Comparing minibinder variants against a Mor transcription activator domain-containing protein

The starting design is a helical minibinder of 91 residues: PSTEEMFERIKDLLSLERDLFDTFGEGGLSADDLEFFLEQEGFSPEEFYYELEFAISVFSMLVEEYGNERARAYLERLKRLRELVKEVMSR

Its target is a Mor transcription activator domain-containing protein, or possibly one domain of it: MSYKKATHVLPHDLLLKVQEYIDGEFLYIPRISDNKKSWGETTSTRQELQDRNHRIYNDYLAGKGMDSLAEKYFLSLKSIQRIIRQLKKEYN

In silico complex, binder last:
């Protein structure tokens, strides 16, 4: 995974405006165009999501901390917590 | 609610949106895909809609008060997602 630095992609004046609301944190900027998947790939994409979430759950069972999981998978801590909670329900 | 609490809510929603769109793509996202995603996240559509409305209100303010054009494109994306969530909720 690679990150883009805001100083490399945003005009300085815009960066200063953004910093009035969020400073020193990661901010995801959504894509304007959709180039992630094509028609007919939906089933494969769902399986990839489920596979990722099972890996998260298996890492959790192996003793990895939730903060480490959030960093590894680029998800919020709350998302990690929700995924783990959901999978616990499914396997009980 | 404090400013920190408001920013934490926005950060969580943006992270969820990024994950959603990285997984399914924005242009091909269906109500069925969104419903599946929310189920896998253990996130009720009603709670997600509530968080979306909050984020939309914040980004609307950024566009209107500060003229932030990059925020306008993002706001339109959030509004499209809100309509999709309404479809999920109507099932």
């Amino acid at each position: 995974m690679s990150y883009k630095k805001a100083t490399h992609v945003l005009p300085h004046d815009l960066l200063l405006k953004v910093q009035e609301y969020i400073d020193g944190e990661f901010l995801y900027i959504p894509r304007i165009s959709d180039n992630k998947k094509s028609w007919g790939e939906t089933t494969s994409t769902r399986q990839e999501l489920q596979d990722r979430n099972h890996r998260i759950y298996n890492d959790y069972l192996a003793g990895k901390g939730m903060d480490s999981l959030a960093e590894k998978y680029f998800l919020s801590l709350k998302s990690i917590q929700r995924i783990i909670r959901q999978l616990k329900k499914e396997y009980n | 609610p404090s400013t920190e609490e408001m920013f934490e809510r926005i950060k969580d929603l943006l992270s969820l949106e990024r994950d959603l769109f990285d997984t399914f793509g924005e242009g091909g996202l269906s109500a069925d895909d969104l419903e599946f995603f929310l189920e896998q996240e253990g996130f009720s559509p009603e709670e997600f809609y509530y968080e979306l409305e909050f984020a939309i209100s914040v980004f609307s303010m950024l566009v209107e008060e500060y003229g932030n054009e990059r925020a306008r494109a993002y706001l339109e994306r959030l509004k499209r997602l809100r309509e999709l969530v309404k479809e999920v909720m109507s099932r």

Every effect on binding described here, like every structure, is computed and has not been measured.

The binder's first helix lays polar side chains along the target. Its Asp12 forms a salt bridge with target Arg82 and a hydrogen bond with target Ser76, while its Asp19 pairs with target Arg52. Binder Ser15 and Arg18 hydrogen-bond to the target backbone. From the second helix, Asp33 and Glu41 pair with target Arg46 and Arg82, respectively. Amid these charges, binder Thr23, Phe24, Phe36 and Gln40 gather around target Leu49.

Each step mutates the binder and compares the result with the reference, meaning the best design up to that point.

1. The first mutation, p.Gly27Lys, replaces a loop glycine that only grazes target Asp34. With it in place, the target is predicted to be engaged better than by the starting design, so this becomes the reference. The binder shifts its position, but Lys27 finds no lasting partner on the target. The contacts do not explain the gain, though an altered loop shape could.

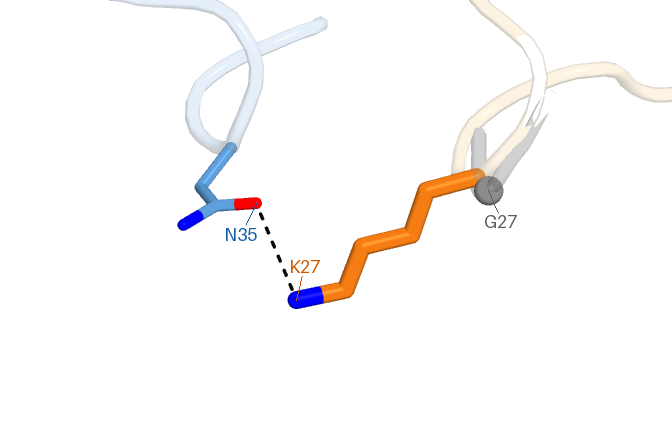
The p.Gly27Lys site near target Asn35, with the old binder overlaid on the new pose, the old side chain gray, the new one orange and the target blue. Dashes in these pictures mark polar contacts in a single prediction; the text counts only contacts that most of the models share.

2. In p.Arg18Asp/p.Gly42Lys, the first-helix arginine being replaced hydrogen-bonds to the backbone of target Phe74, and the loop glycine brushes target Arg82, Arg85 and Gln86. Placed in the reference, the pair shifts predicted binding very unfavorably and is dropped. No reliable bound arrangement emerges. A lost hydrogen bond and a lysine brought near target arginines are both plausible causes, and this step cannot separate them.

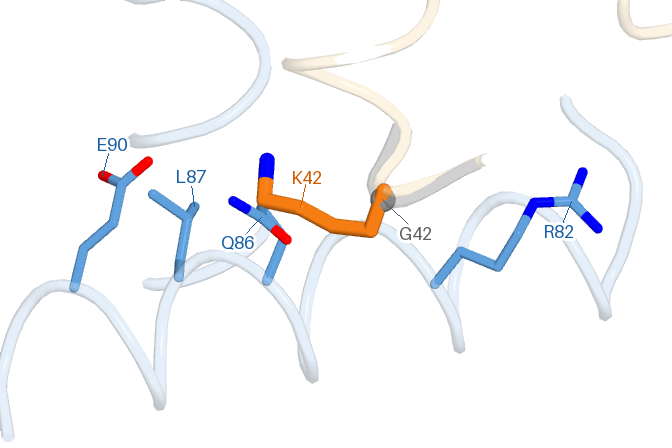
The p.Gly42Lys site, overlaid on the earlier pose, with target Arg82, Gln86, Leu87 and Glu90.

3. Next, p.Met6Gln changes a first-helix methionine that has no consistent contact with the target. Upon this mutation, the complex is predicted to form about as readily, and the reference stays. The binder moves, but Gln6 is no more engaged than the methionine, which probably explains the indifference.

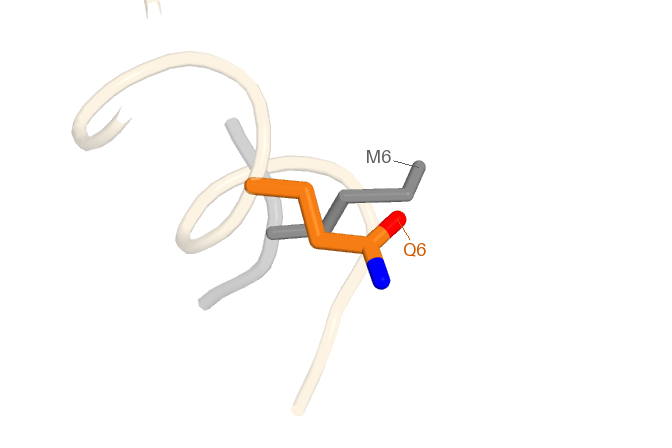
The p.Met6Gln site, with no target residue close enough to draw.

4. The mutation p.Phe43Met alters a loop residue resting against target Arg82. With methionine there, the modelled engagement is better than the reference's, and the change is carried forward. Met43 leans on the same arginine from a shifted pose. A flexible side chain may fit along the arginine more easily than a rigid ring does.

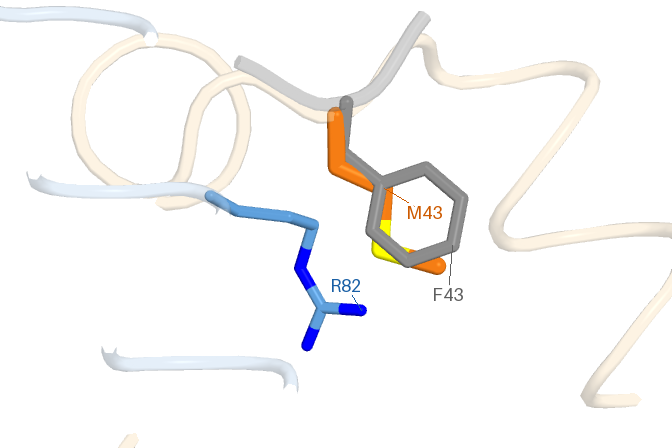
The p.Phe43Met site beside target Arg82.

5. On the second helix, p.Asp33Leu/p.Gln40Leu replaces an aspartate paired with target Arg46 and a glutamine lying against target Leu49. Together they move predicted binding sharply downward and are not kept. The variant cannot be placed on the target with confidence. Leucine can form neither a salt bridge nor side-chain hydrogen bonds, so lost polarity at either position could be responsible.

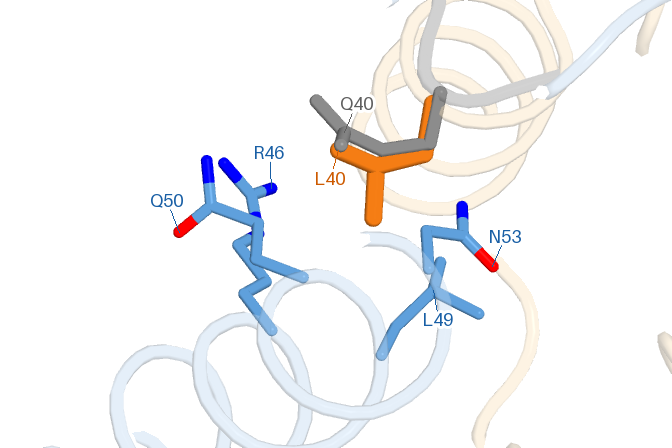
The p.Gln40Leu site, overlaid on the earlier pose, with target Arg46, Leu49, Gln50 and Asn53.

6. This step applies p.Met6Gln to the reference that now carries Met43, where Met6 still has no regular target partner. Upon the mutation, the complex is expected to form more readily, giving a new reference. The pose changes, Gln6 meets target Leu14, and binder Thr3 settles against target Asp13, Leu14 and Lys17. Only position 43 differs from step 3, so the methionine there may allow an orientation that brings the start of the helix within reach.

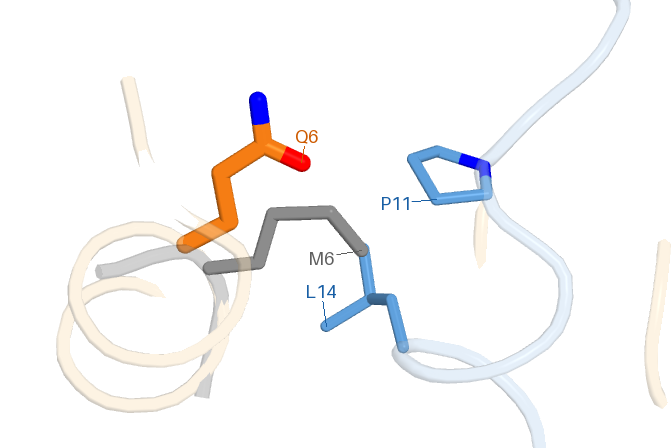
The p.Met6Gln site with target Pro11 and Leu14, the old binder overlaid on the new pose.

7. With p.Asp32Glu, a second-helix residue that makes a backbone hydrogen bond to target Arg46 grows by one carbon. The target is predicted to be engaged about as well as by the reference, which keeps Asp32. Glu32 only skims that arginine. Retaining a nearby negative charge may matter more than the particular hydrogen bond.

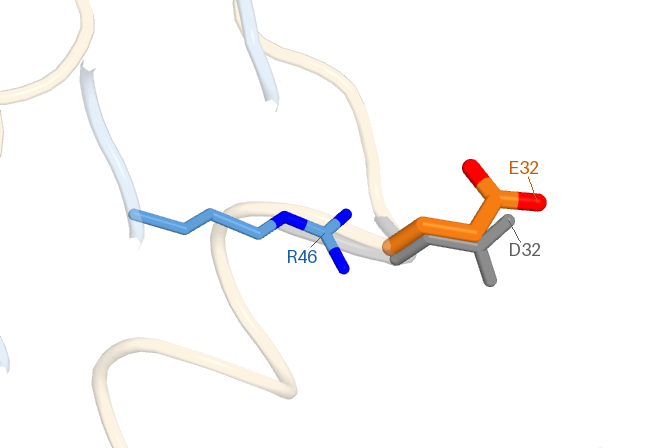
The p.Asp32Glu site beside target Arg46.

8. In the first helix, p.Leu16Trp replaces a leucine in light contact with target Ser79 and Arg82. Introduced into the reference, it shifts computed binding far in the unfavorable direction and is discarded. Trp16 touches the same residues just as lightly, while binder Asp22 gains a salt bridge to target Arg31 and binder Phe37 reaches target Leu49. These gains do not explain the drop, but the bulky ring may disturb the binder's own packing.

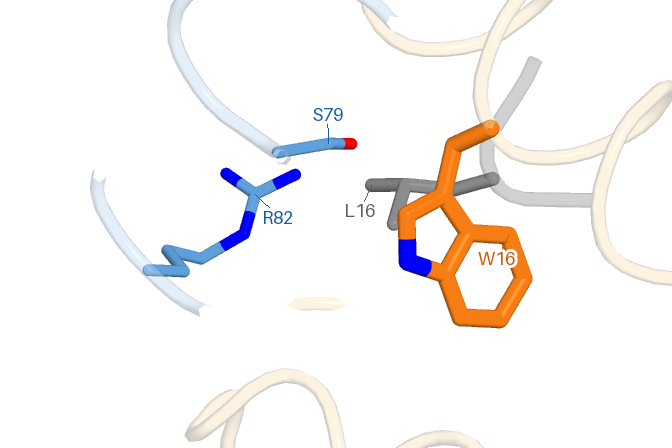
The p.Leu16Trp site with target Ser79 and Arg82.

9. The mutation p.Glu41Gln neutralizes a second-helix glutamate that pairs with target Arg82, hydrogen-bonds to target Ser79 and rests on target Ile83. Afterward the modelled complex forms about as readily, and the reference is unchanged. Gln41 keeps only the isoleucine contact, binder Met43 leaves target Arg82, and binder Ser15 nestles against target Ser76. This salt bridge seems dispensable, perhaps because binder Asp12 also pairs with that arginine.

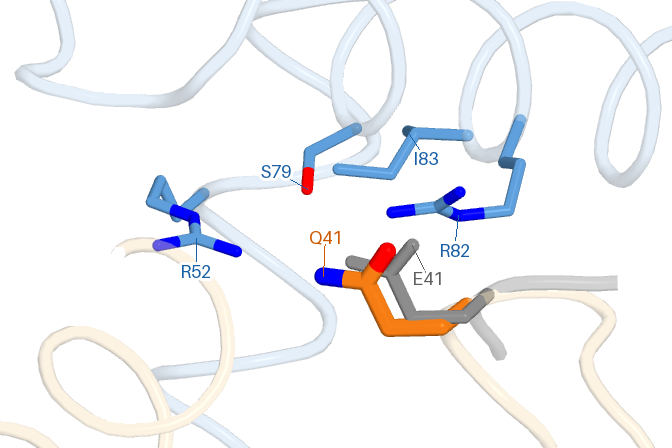
The p.Glu41Gln site with target Arg52, Ser79, Arg82 and Ile83.

10. Near the end of the first helix, p.Thr23Phe replaces a threonine touching target Leu49. With the ring in place, predicted engagement roughly matches the reference's, so Thr23 stays. Phe23 spreads over target Thr45, Glu48, Leu49 and Arg52, but the binder shifts and its Thr3 loses target Asp13, Leu14 and Lys17. A gain at one end of the helix appears to be paid for at the other.

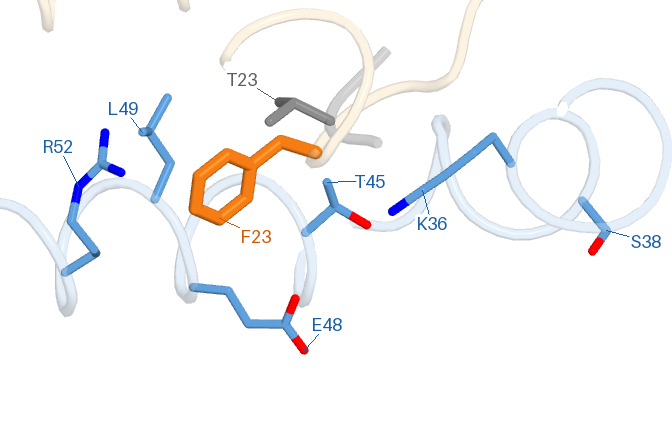
The p.Thr23Phe site with target Lys36, Ser38, Thr45, Glu48, Leu49 and Arg52.

11. Here p.Gln40Phe changes the second-helix glutamine that lies against target Leu49. In the reference, it makes predicted binding much worse and is set aside. No dependable pose is found. Taken with the leucine in step 5, this suggests that the site suits a polar side chain, although only phenylalanine is tested alone.

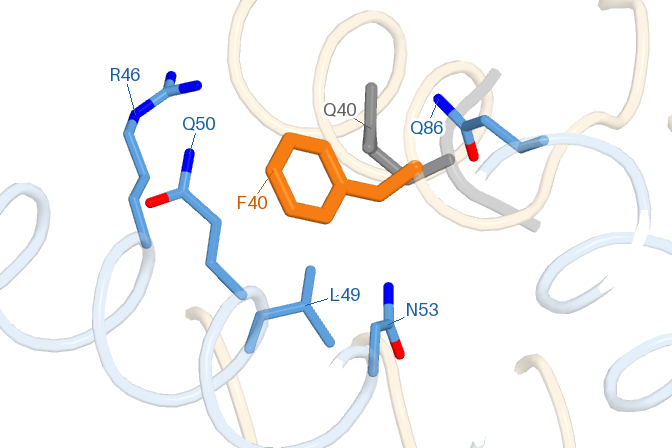
The p.Gln40Phe site with target Arg46, Leu49, Gln50, Asn53 and Gln86.

12. One helical turn earlier, p.Phe36Gln replaces a ring seated against target Arg46, Leu49 and Gln50. Upon this change, the complex is predicted to form far less readily, and Phe36 is retained. Gln36 hydrogen-bonds to the arginine but does not reproduce the packing. Binder Phe24 also loses target Thr45 and Arg46, and binder Asp19 loses target Leu75, despite new contacts from binder Thr23 and Glu41. The ring probably seats this whole region.

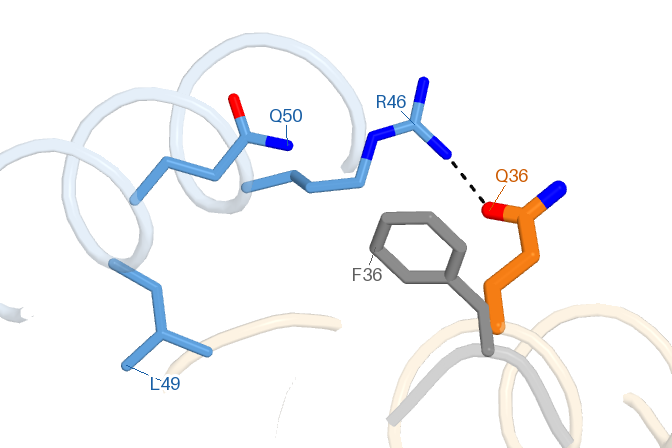
The p.Phe36Gln site with target Arg46, Leu49 and Gln50.

13. The mutation p.Glu39Trp affects a second-helix glutamate that just reaches target Gln86. With tryptophan present, the target is expected to be engaged far worse than by the reference, and the variant is dropped. Its placement is too uncertain to read contacts from. Added bulk or the removal of negative charge near a basic surface might be the cause.

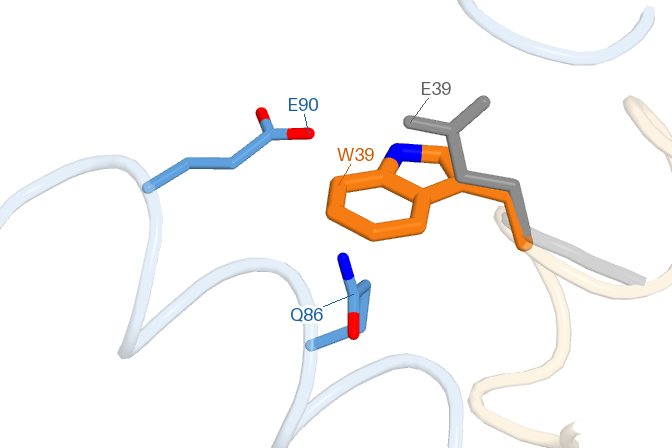
The p.Glu39Trp site, overlaid on the earlier pose, with target Gln86 and Glu90.

14. In the loop after the third helix, p.Asn68Asp changes a residue loosely touching target Gln19 and Ile22. Placed in the reference, it leaves predicted binding about where it is and is not adopted. Asp68 hydrogen-bonds to target Gln19, and binder Arg70 meets target Asp23. Such polar contacts may do little more than replace interactions with water.

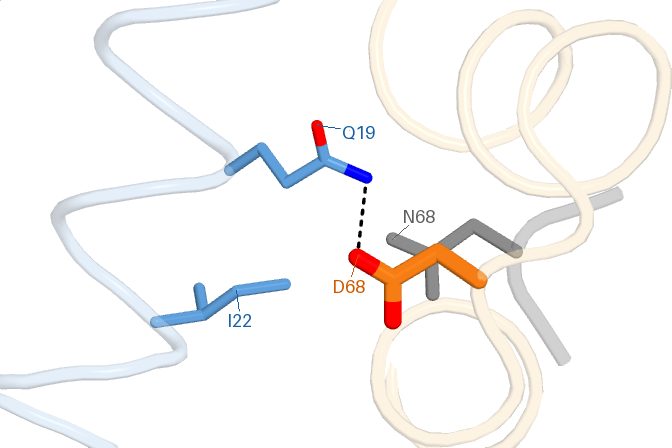
The p.Asn68Asp site with target Gln19 and Ile22.

15. The pair p.Phe7Ile/p.Phe24Ser replaces two first-helix rings, the former against target Lys17, Val18 and Tyr21 and the latter against target Thr45 and Arg46. Upon these mutations, the computed complex forms much less readily, so neither is kept. Ile7 no longer reaches the tyrosine, and Ser24 moves to target Ser38 and Trp39, hydrogen-bonding to the latter's backbone. Binder Leu20 and Leu29 also meet that tryptophan, while binder Ser15, Thr23 and Glu41 lose contacts. The smaller side chains seem to let the interface rearrange, with each one's share unclear.

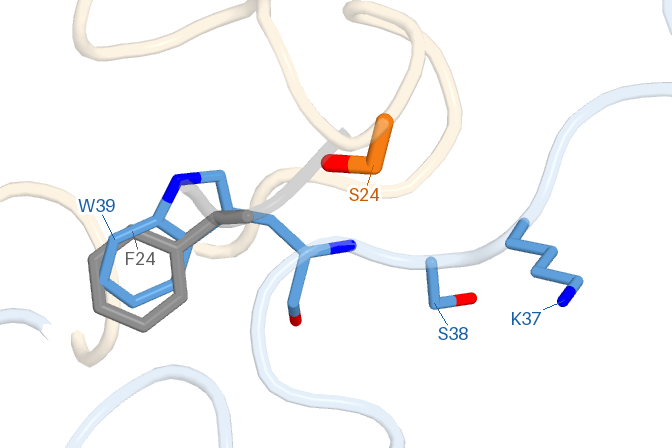
The p.Phe24Ser site with target Lys37, Ser38 and Trp39, the old binder overlaid on the new pose.

16. On its own, p.Phe24Glu puts an acid where the ring meets target Thr45 and Arg46. With it in place, predicted engagement is far worse than the reference's, and Phe24 stays. Glu24 merely brushes target Ser38 and Trp39. Binder Ser15, Asp19 and Thr23 lose contacts with target Ser76, Leu75 and Leu49, respectively, as second-helix residues find new partners. Both polar replacements at position 24 point to a need for nonpolar packing, even beside an arginine.

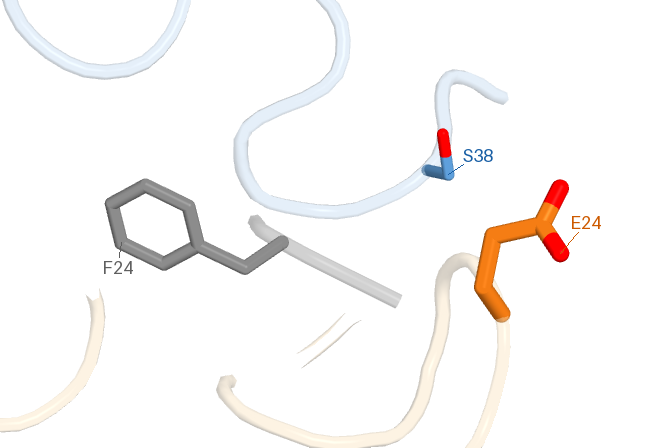
The p.Phe24Glu site with target Ser38, the old binder overlaid on the new pose.

17. In p.Leu16Val/p.Tyr66Phe, the outgoing leucine grazes target Ser79 and Arg82, while the third-helix tyrosine lies against target His12 and Leu15 and hydrogen-bonds to the histidine. Placed in the reference, the pair shifts predicted binding favorably, and both are carried forward. Phe66 gives up the hydrogen bond but extends its packing to target Leu16. Binder Val16 keeps the same faint contacts, and binder Glu41 leaves target Ile83. A more hydrophobic ring may suit the target's leucines, or less bulk at binder position 16 may help, in keeping with step 8. Neither effect is isolated.

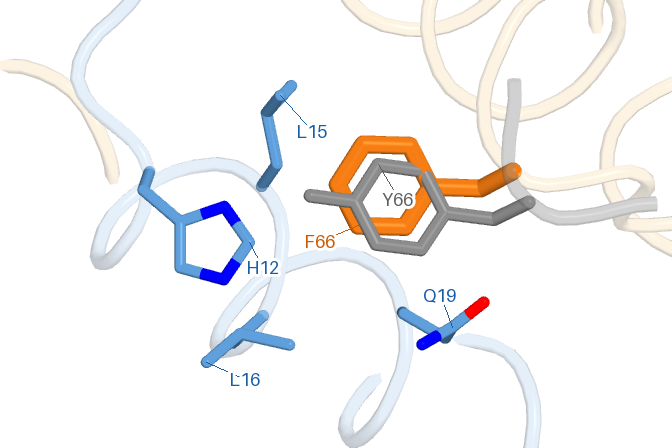
The p.Tyr66Phe site with target His12, Leu15, Leu16 and Gln19.

18. The pair p.Lys27Met/p.Gly42Asn changes two loop residues, a lysine without a stable target partner and a glycine skimming target Arg82, Arg85 and Gln86. Upon these mutations, the complex is predicted to form far less readily, and the reference stands. No trustworthy pose results. As in step 2, the loop may need glycine's small size or backbone freedom, but the accompanying mutation could also be responsible.

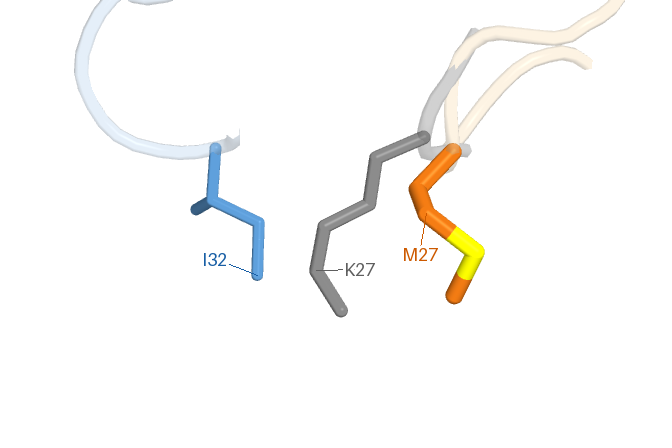
The p.Lys27Met site, overlaid on the earlier pose, with target Ile32.

The best design overall is the reference from step 17, p.Met6Gln/p.Leu16Val/p.Gly27Lys/p.Phe43Met/p.Tyr66Phe. It is predicted to bind far better than the start, through a confidently modelled interface.

Its sequence is: PSTEEQFERIKDLLSVERDLFDTFGEKGLSADDLEFFLEQEGMSPEEFYYELEFAISVFSMLVEEFGNERARAYLERLKRLRELVKEVMSR

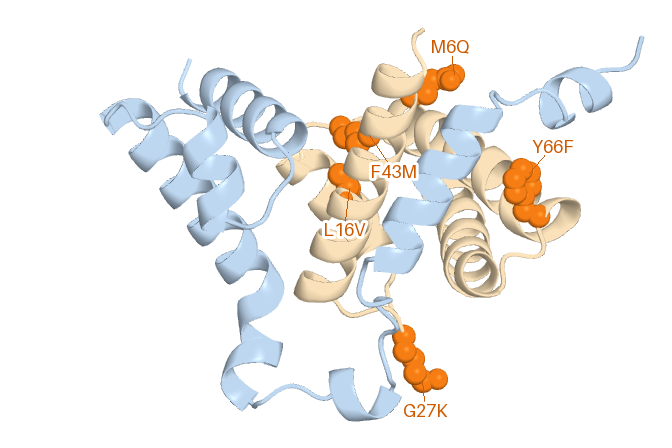
The whole final complex, with the target pale blue, the binder pale orange and the side chains that differ from the start as orange spheres.

So what does this target want? The predictions most clearly favor aromatic packing from binder Phe24 and Phe36 against the target helix bearing Thr45, Arg46 and Leu49, with polar binder Gln40 alongside. Binder Asp12, Asp19 and Asp33 supply negative charge for target Arg82, Arg52 and Arg46, although none is tested alone and the charge at binder position 41 appears optional.

Another hydrophobic patch, around target Leu15, Val18, Tyr21 and Ile22, is covered by binder residues including Phe7, Phe59, Leu62 and Phe66. The predictions also favor the binder having lysine at 27, methionine at 43, glutamine at 6 once that methionine is present, and valine at 16 together with phenylalanine at 66.

They disfavor polar replacements at binder positions 24 and 36 and large aromatic rings at 16, 39 and 40, and they argue more tentatively for leaving Gly42 alone. Extra contacts by themselves do not reliably improve predicted binding, especially when existing ones are lost to make room.